# Shaping a minibinder for the glycine cleavage system H protein

A phenylalanine juts from a strand of the glycine cleavage system H protein of Parasynechococcus marenigrum, with a valine beside it and acidic side chains around it. This patch is the target of a helical minibinder of 63 residues.

Target sequence: MAFEFPASFRFADSHEYANADGELVRVGISAFAVDQLGDIVFVDLPDVGDSLDKGATFGSVESVKAVEDMYAPVAGEVVQRNEAVLASPEELQNDPHGEGWLLVLRPSDPSQLEALMDAGTYGTKVNAG

Starting binder: LLEELKEEIEVLKEIMAGYAEMMREAKKKAPNGERVKRLFKIYLRVYMRYKPVKEEYERLLAQ

A model of the two together, with the target as the first chain:
């Protein structure tokens, strides 16, 4: 099945996305990652105010069949986290690119977004498999 | 009948929220520790009761 990804999103090899929103960056996981996990039952996220290094583990997504760590696609401070997803992980599963977002970061180095894959490159990679 | 399912959903969600909070606190101390693993097993057992009750409630609402 072919996945479509929002054109403005940027993606890490580990399937996290980053989308710039003014000075802030919205972070989540791709629909491909959600599909690979199956029934998502638990999400763990950092606290608001935490600082993340690029590539550092920031949380986990746990399904009935797998536990996967999530890695920060860019460095930054957590300014918001999605409390609705923490309370109801189904939101992540149902709409990962929209209402299933996970964090909003204030990036410490906005140029790190440019190192991530664009949606076309990411889409070709995950749809080839 | 619908009200009973809704009440059970609310109770199960409250139980899950309590275990989720305990799991998050336990992960801060030892992210891969035995306490986290035990809490998750319990959380998952509650989820497995919650999911069919929620699906039945939603099915009846759709009628």
């Amino acid at each position: 099945m072919a996945f479509e990804f929002p054109a403005s999103f940027r993606f890490a090899d580990s399937h996290e996305y980053a989308n710039a929103d003014g000075e802030l960056v919205r972070v989540g996981i791709s629909a491909f990652a959600v599909d690979q996990l199956g029934d998502i039952v638990f999400v763990d996220l950092p606290d608001v105010g935490d600082s993340l290094d690029k590539g550092a583990t920031f949380g986990s997504v746990e399904s009935v069949k797998a536990v996967e760590d999530m890695y920060a696609p860019v460095a930054g401070e957590v300014v918001q986290r999605n409390e609705a997803v923490l309370a109801s992980p189904e939101e992540l599963q149902n709409d990962p690119h929209g209402e299933g977002w996970l964090l909003v970061l204030r990036p410490s180095d906005p140029s790190q977004l440019e190192a991530l894959m664009d949606a076309g490159t990411y889409g070709t990679k995950v749809n080839a498999g | 009948l619908l009200e009973e399912l809704k009440e059970e959903i609310e109770v199960l969600k409250e139980i899950m929220a309590g275990y989720a909070e305990m799991m998050r606190e336990a992960k801060k101390k030892a992210p891969n520790g035995e306490r986290v693993k035990r809490l998750f097993k319990i959380y998952l057992r509650v989820y497995m009761r919650y999911k069919p009750v929620k699906e039945e409630y939603e099915r009846l609402l759709a009628q």

All structures and binding effects here are computed, and only experiments could confirm them.

At the start, the binder's first helix gathers Ala20, Met23, Arg24 and Lys27 around that phenylalanine, the target's Phe42. Its second helix covers the target's Val41 with Phe40, Tyr43, Leu44 and Tyr47. Every change is made in the binder, and each mutant is built from, and compared with, the best design so far.

## The first helix and the target's Phe42

Should I expect Lys13→Arg + Ala20→Ser to boost binding? No, expect a decline. The binder's Ala20 rests against the target's Phe42, while its Lys13 has no lasting partner, and the mutant cannot be placed reliably on the target. A polar hydroxyl may suit the ring less well than alanine's methyl does, but the two changes arrive together, so neither can take the blame alone.

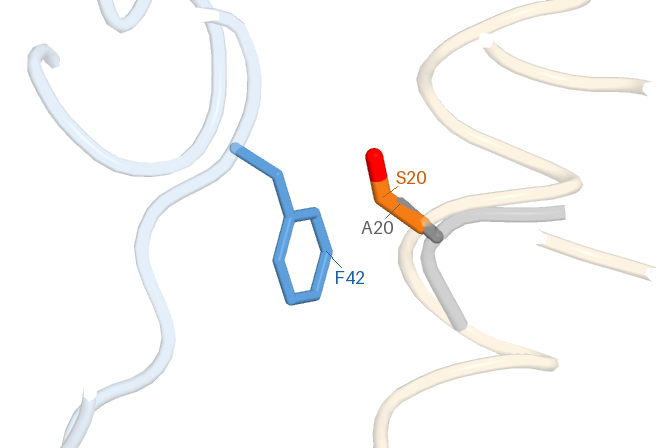
Ala20→Ser beside the target's Phe42, with the old side chain in gray, the new one in orange and the target in blue. These views use one predicted model apiece and draw its polar contacts as dashes; the discussion ignores those that don't recur across predictions.

Is Glu10→Asp a gain-of-affinity substitution? No, predicted affinity is about the same. Neither acid makes a steady contact with the target from this spot on the first helix, so shortening the side chain by one carbon probably matters little to the interface. The starting design stays.

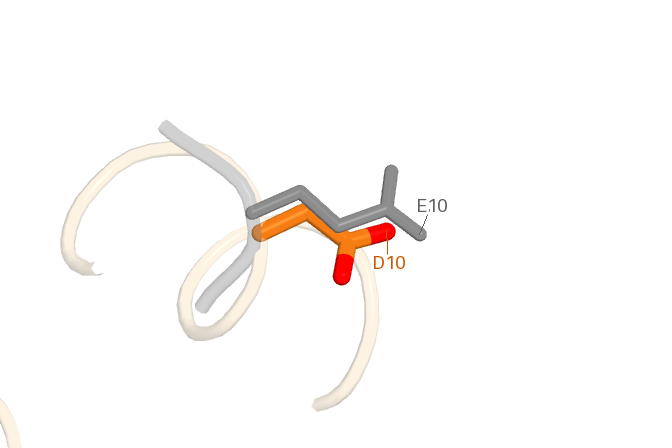
Glu10→Asp, with no target residue near enough to be drawn.

Tighter or looser binding after Arg24→Trp? Looser, by prediction. The binder's Arg24 lies against the target's Phe42 and Leu86 and hydrogen-bonds to the target backbone at Val43 and Leu86. Tryptophan cannot reproduce all of arginine's hydrogen bonding, which may be costly in this particular design. The mutant has no dependable bound arrangement, however, so what the ring does is unknown.

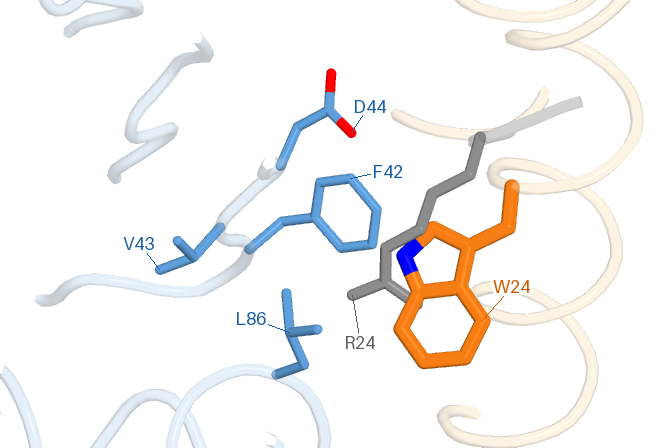
Arg24→Trp among the target's Phe42, Val43, Asp44 and Leu86.

Should I expect Lys27→Arg to boost binding? No, a decline is predicted. The binder's Lys27 runs along the target's Phe42 and Asp44 and ends in a salt bridge with the target's Glu62. Arginine keeps the charge, yet the mutant's placement becomes uncertain. This suggests that shape also counts, with lysine's small amine fitting better than a broad, flat guanidinium group.

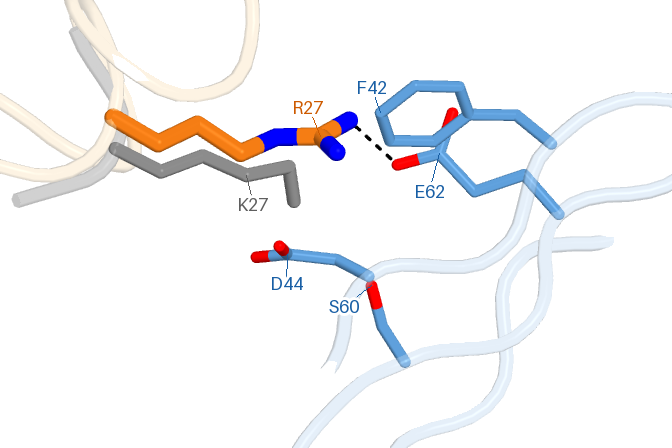
Lys27→Arg near the target's Phe42, Asp44, Ser60 and Glu62.

Is Ala20→Leu a gain-of-affinity substitution? No, it reduces predicted affinity. The binder's alanine already reaches the target's Phe42, and with leucine no convincing complex emerges. A likely reading is that the helix passes too close to the ring to admit a larger side chain, even a hydrophobic one. The starting design remains the best so far.

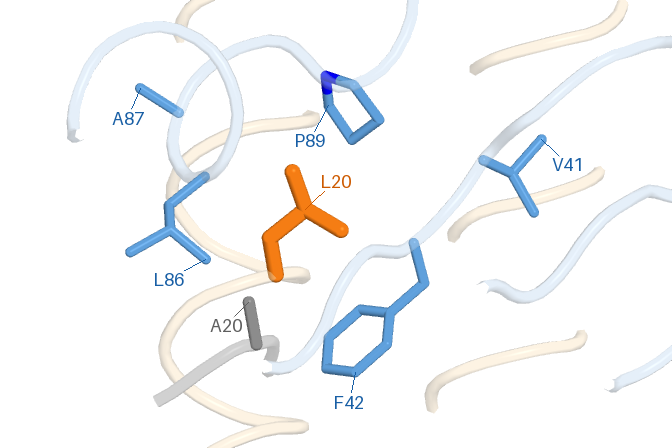
Ala20→Leu with the target's Val41, Phe42, Leu86, Ala87 and Pro89.

## Both helices along the target's Val41–Asp44 strand

Tighter or looser binding after Tyr47→Trp? Tighter, the prediction says. On the binder's second helix, Tyr47 touches only the target's Val41. Tryptophan keeps that contact and extends to the target's Asp39 and Val64, so its larger ring probably helps by burying more surface. Trp47 is carried forward.

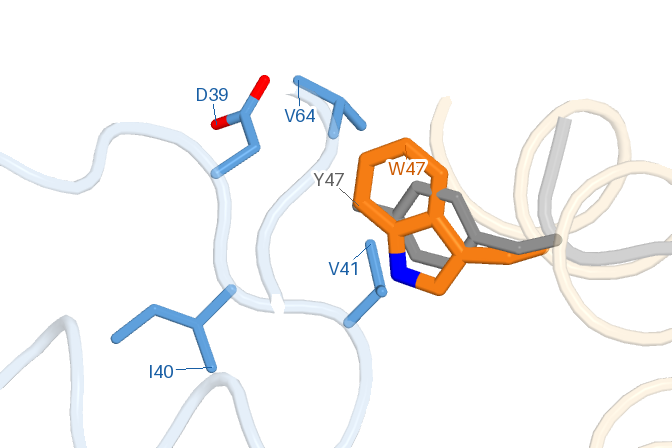
Tyr47→Trp with the target's Asp39, Ile40, Val41 and Val64.

With Trp47 in the binder, should I expect Arg24→Trp to boost binding? Yes, this time a boost is predicted. In this design the binder's Arg24 has its earlier contacts plus a salt bridge to the target's Asp44. Tryptophan gives up that bridge and the hydrogen bond to the target's Leu86 backbone, but it lies against the target's Phe42, Asp44 and Leu86 and still bonds to the Val43 backbone.

The same change fares worse in the starting design, and the only difference is the binder's Trp47. Perhaps a better-seated second helix lets the rigid ring settle on the target. Trp24 is kept, and it shows that a rejected change can deserve another look once the rest of the binder has changed.

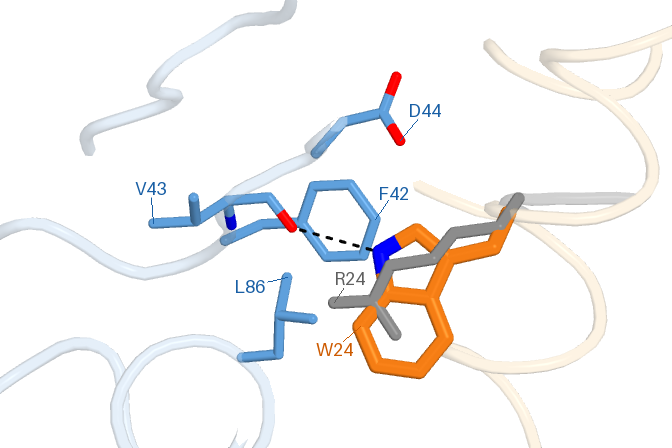
Arg24→Trp beside the target's Phe42, Val43, Asp44 and Leu86.

Is Tyr50→Trp a gain-of-affinity substitution? Yes, computed affinity improves. The binder's Tyr50, on the second helix, hydrogen-bonds to the target's Glu90, which tryptophan only grazes. Salt bridges also disappear between binder Lys51 and target Asp39, and between binder Lys54 and target Glu90. These contacts do not explain the gain, but Trp50 joins the best design so far.

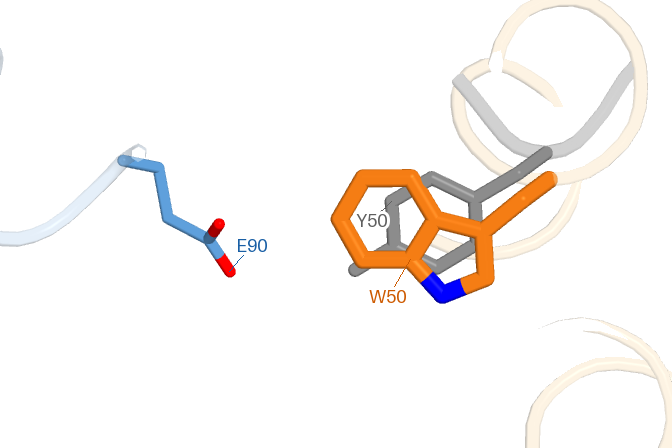
Tyr50→Trp next to the target's Glu90.

Tighter or looser binding after Trp47→Tyr? Much looser, as modelled. Restoring tyrosine removes the ring that spans the target's Asp39, Val41 and Val64, and the binder no longer finds a clear seat. Its tryptophans at 24 and 50 evidently cannot make up for a smaller ring here.

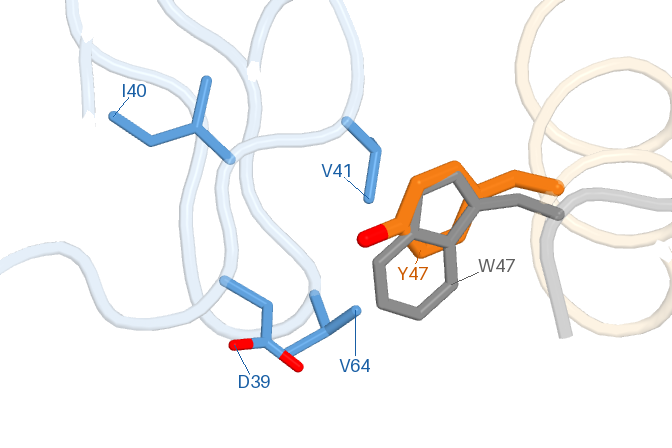
Trp47→Tyr with the target's Asp39, Ile40, Val41 and Val64.

Should I expect Phe40→Gly to boost binding? No, expect a steep decline. The binder's Phe40 leans on the target's Val41 and Glu62, and without it the complex is poorly defined. Glycine offers no side chain for packing and also tends to destabilize a helix, so either effect could contribute.

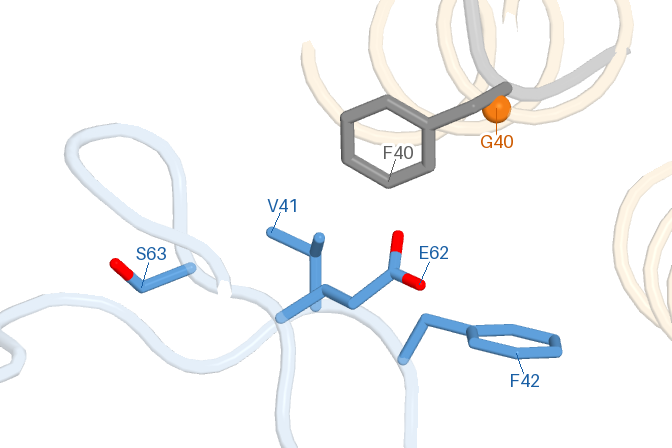
Phe40→Gly, overlaid on the earlier design's pose, with the target's Val41, Phe42, Glu62 and Ser63.

Is Lys27→His + Leu44→Ile a gain-of-affinity pair? No, it sharply reduces predicted affinity. Beforehand, binder Lys27 pairs with target Glu62 and binder Leu44 touches target Val41; afterward, no trustworthy placement remains. Histidine is shorter than lysine and mostly neutral, while isoleucine branches closer to the backbone than leucine. Both could hurt, and this mutant cannot separate them.

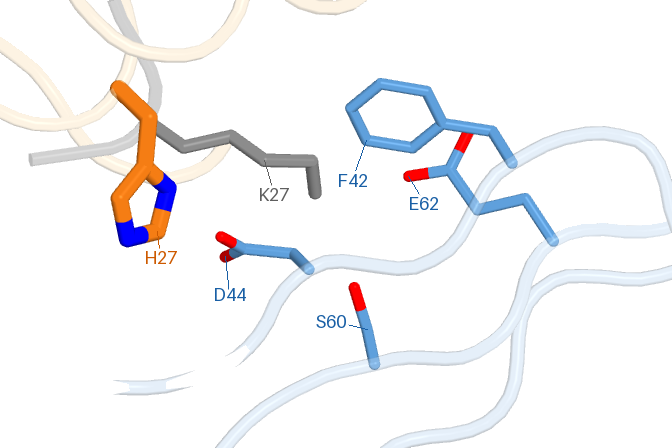
Lys27→His, overlaid on the earlier design's pose, with the target's Phe42, Asp44, Ser60 and Glu62.

Tighter or looser binding after Trp24→Val? Far looser, by prediction. The binder's Trp24 stretches across the target's Phe42, Asp44 and Leu86, whereas the valine mutant has no settled position. Valine is probably too short to cover that surface, and its side chain cannot hydrogen-bond to the target's Val43 backbone. The design with Trp24, Trp47 and Trp50 remains the best so far.

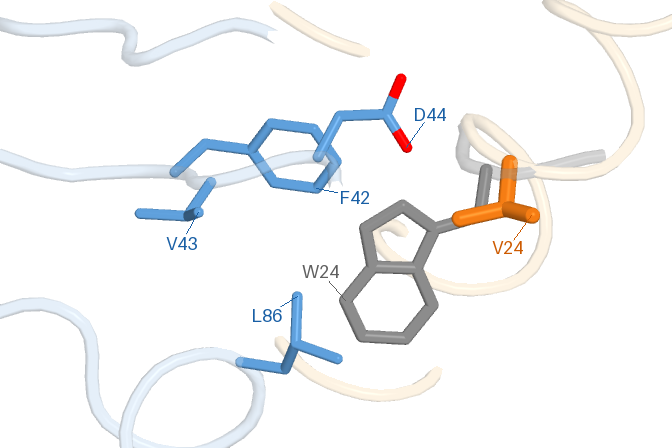
Trp24→Val, overlaid on the earlier design's pose, with the target's Phe42, Val43, Asp44 and Leu86.

## The binder's loop and the rim of the site

Should I expect Asn32→Arg + Arg45→Ala to boost binding? Yes, the prediction points to a boost. In the binder's loop, Asn32 has no steady partner, but arginine reaches the target's Asp69 and forms a salt bridge. Position 45, on the binder's second helix, makes no lasting target contact before or after. The new charge pair is a plausible cause, although neither change is tested alone. Both are carried forward.

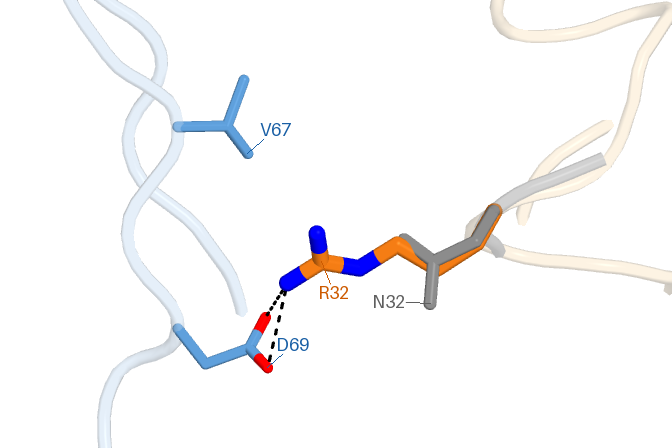
Asn32→Arg near the target's Val67 and Asp69.

## The hydrophobic center

Is Trp24→Arg a gain-of-affinity substitution? No, modelled affinity falls. Arginine still touches the target's Phe42 and Leu86 and bonds to its Val43 backbone, and it regains the salt bridge to target Asp44 and the backbone bond to target Leu86. However, tryptophan's packing against target Asp44 goes, as does a hydrogen bond that binder Lys27 now makes to target Ser60. In this design, broad coverage by a ring seems worth more than arginine's extra polar links.

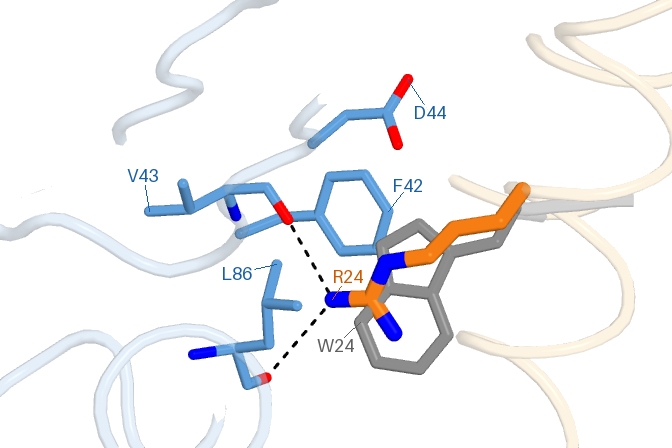
Trp24→Arg among the target's Phe42, Val43, Asp44 and Leu86.

Tighter or looser binding after Leu44→Val? Looser is the expectation. The binder's Leu44 sits against the target's Val41, while valine, a carbon shorter, only brushes it. Hydrophobic character alone appears insufficient when the side chain lacks the reach to close the gap.

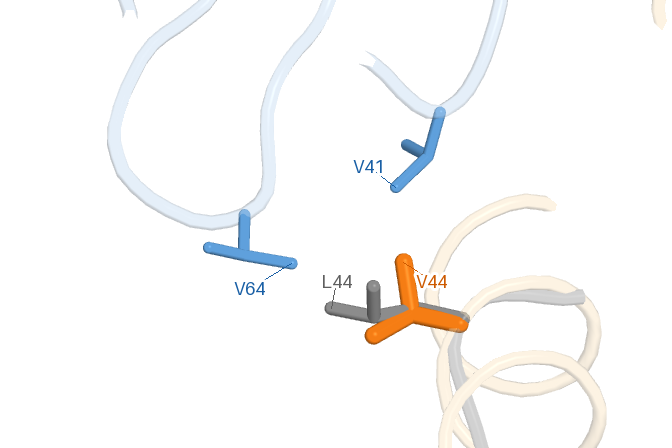
Leu44→Val with the target's Val41 and Val64.

Should I expect Leu44→Gly to boost binding? No, expect a large decline. The side chain that meets the target's Val41 is gone entirely, and the binder cannot be positioned with any certainty. The order of leucine, then valine, then glycine fits a progressive loss of packing, though a less stable helix may add to it.

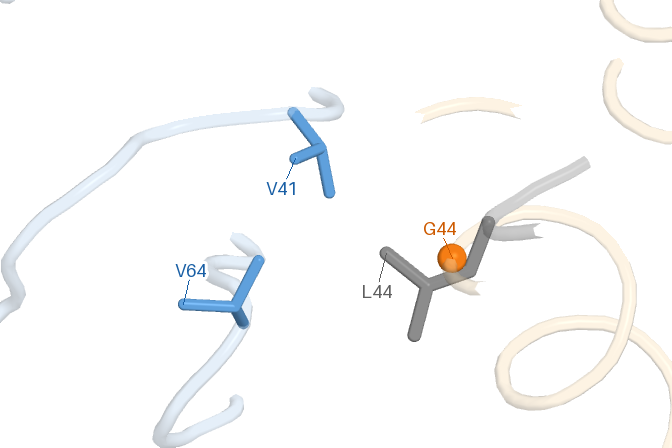
Leu44→Gly with the target's Val41 and Val64.

Is Trp24→Tyr a gain-of-affinity substitution? No, it greatly reduces computed affinity. Tyrosine keeps the contacts with the target's Phe42 and Asp44 and the bond to its Val43 backbone, but misses its Leu86. The links from binder Lys27 to target Ser60 and from binder Lys28 to target Asp47 also vanish. Tryptophan and arginine both reach target Leu86 and both fare better in this design, so that reach may matter more than simply being aromatic. Trp24 stays.

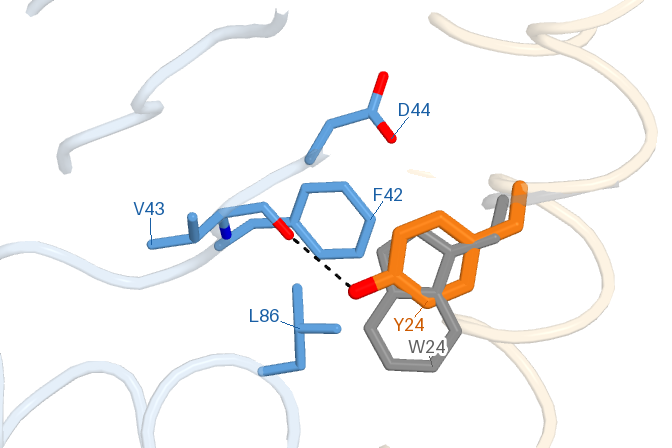
Trp24→Tyr among the target's Phe42, Val43, Asp44 and Leu86.

## The acidic edge facing the first helix

Tighter or looser binding after Lys27→Gln + Lys28→Arg? Looser, as computed. Glutamine at binder position 27 still touches the target's Asp44 but loses the packing with its Phe42, the hydrogen bond to its Ser60 and the salt bridge to its Glu62. Arginine at 28 preserves lysine's bridge to the target's Asp47, yet comes close to the target's Arg81, a like charge. Lost attraction and added repulsion may both contribute, in unknown shares.

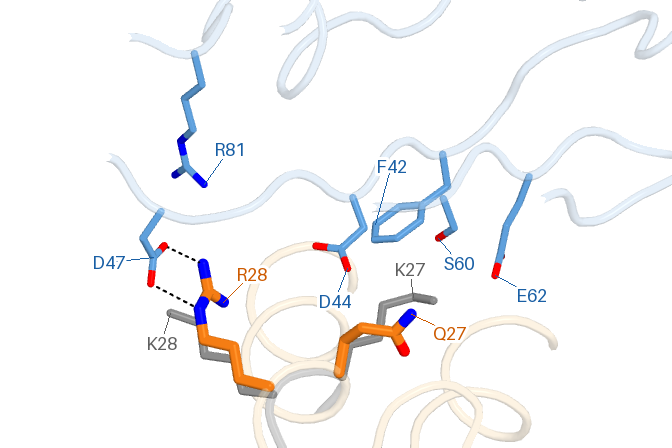
Lys27→Gln + Lys28→Arg with the target's Phe42, Asp44, Asp47, Ser60, Glu62 and Arg81.

Should I expect Lys27→Glu + Lys28→Ala to boost binding? No, expect a severe decline. The binder's lysines pair with the target's Glu62 and Asp47, respectively, and replacing them leaves no credible bound arrangement. Glutamate would bring a negative charge to an acidic patch, and alanine cannot form a salt bridge. Poorly matched charge is the likely explanation, though the cost of each change is not isolated.

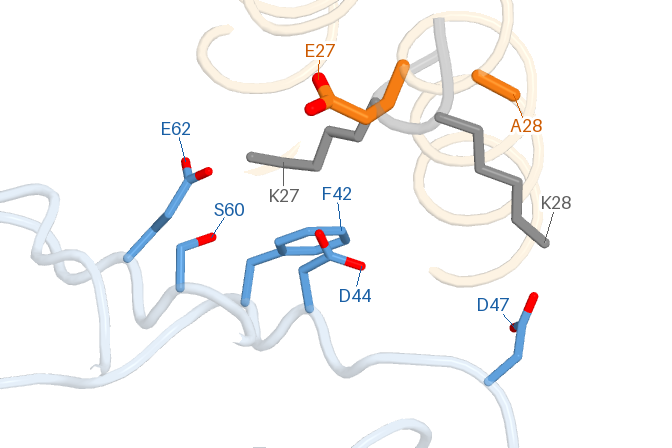
Lys27→Glu + Lys28→Ala, overlaid on the earlier design's pose, with the target's Phe42, Asp44, Asp47, Ser60 and Glu62.

## The whole interface

The best design overall carries Arg24→Trp + Asn32→Arg + Arg45→Ala + Tyr47→Trp + Tyr50→Trp. It is predicted to bind far better than the starting design, and its interface is modelled with confidence.

Final binder: LLEELKEEIEVLKEIMAGYAEMMWEAKKKAPRGERVKRLFKIYLAVWMRWKPVKEEYERLLAQ

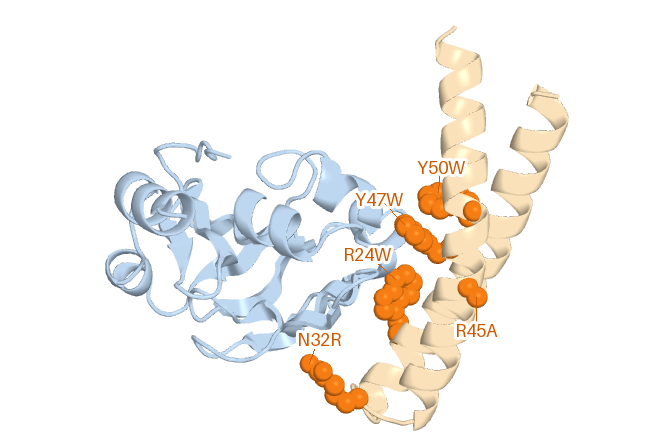
The final complex, with the target in pale blue, the binder in pale orange and the side chains that differ from the start as orange spheres.

The predictions favor a binder that covers the target's Val41 and Phe42 with closely fitted hydrophobic side chains. Over Val41, that means the binder's aromatic Phe40, a side chain with leucine's reach at 44, and tryptophan at 47, alongside Tyr43, which hydrogen-bonds to the target backbone. Over Phe42, it means the binder's small Ala20, its neighbor Met23 and, once Trp47 is present, a tryptophan at 24 that reaches the target's Leu86 and bonds to its Val43 backbone. The binder's Met23 and Tyr43 are never varied, and its Trp50 is favored for reasons the contacts leave open.

Around this center, the predictions favor positive charges facing the target's acids: binder Lys27 toward Glu62, Lys28 toward Asp47 and Arg32 toward Asp69. The case is firmest for lysine at 27, where even arginine does worse, since positions 28 and 32 change only in pairs.

They disfavor glycine at binder positions 40 and 44, smaller side chains at 24, 44 and 47, and extra bulk at 20, as well as mutants that remove the positive charge at 27. They also show that a preference can depend on the rest of the binder, so each change is best judged in the design that will carry it.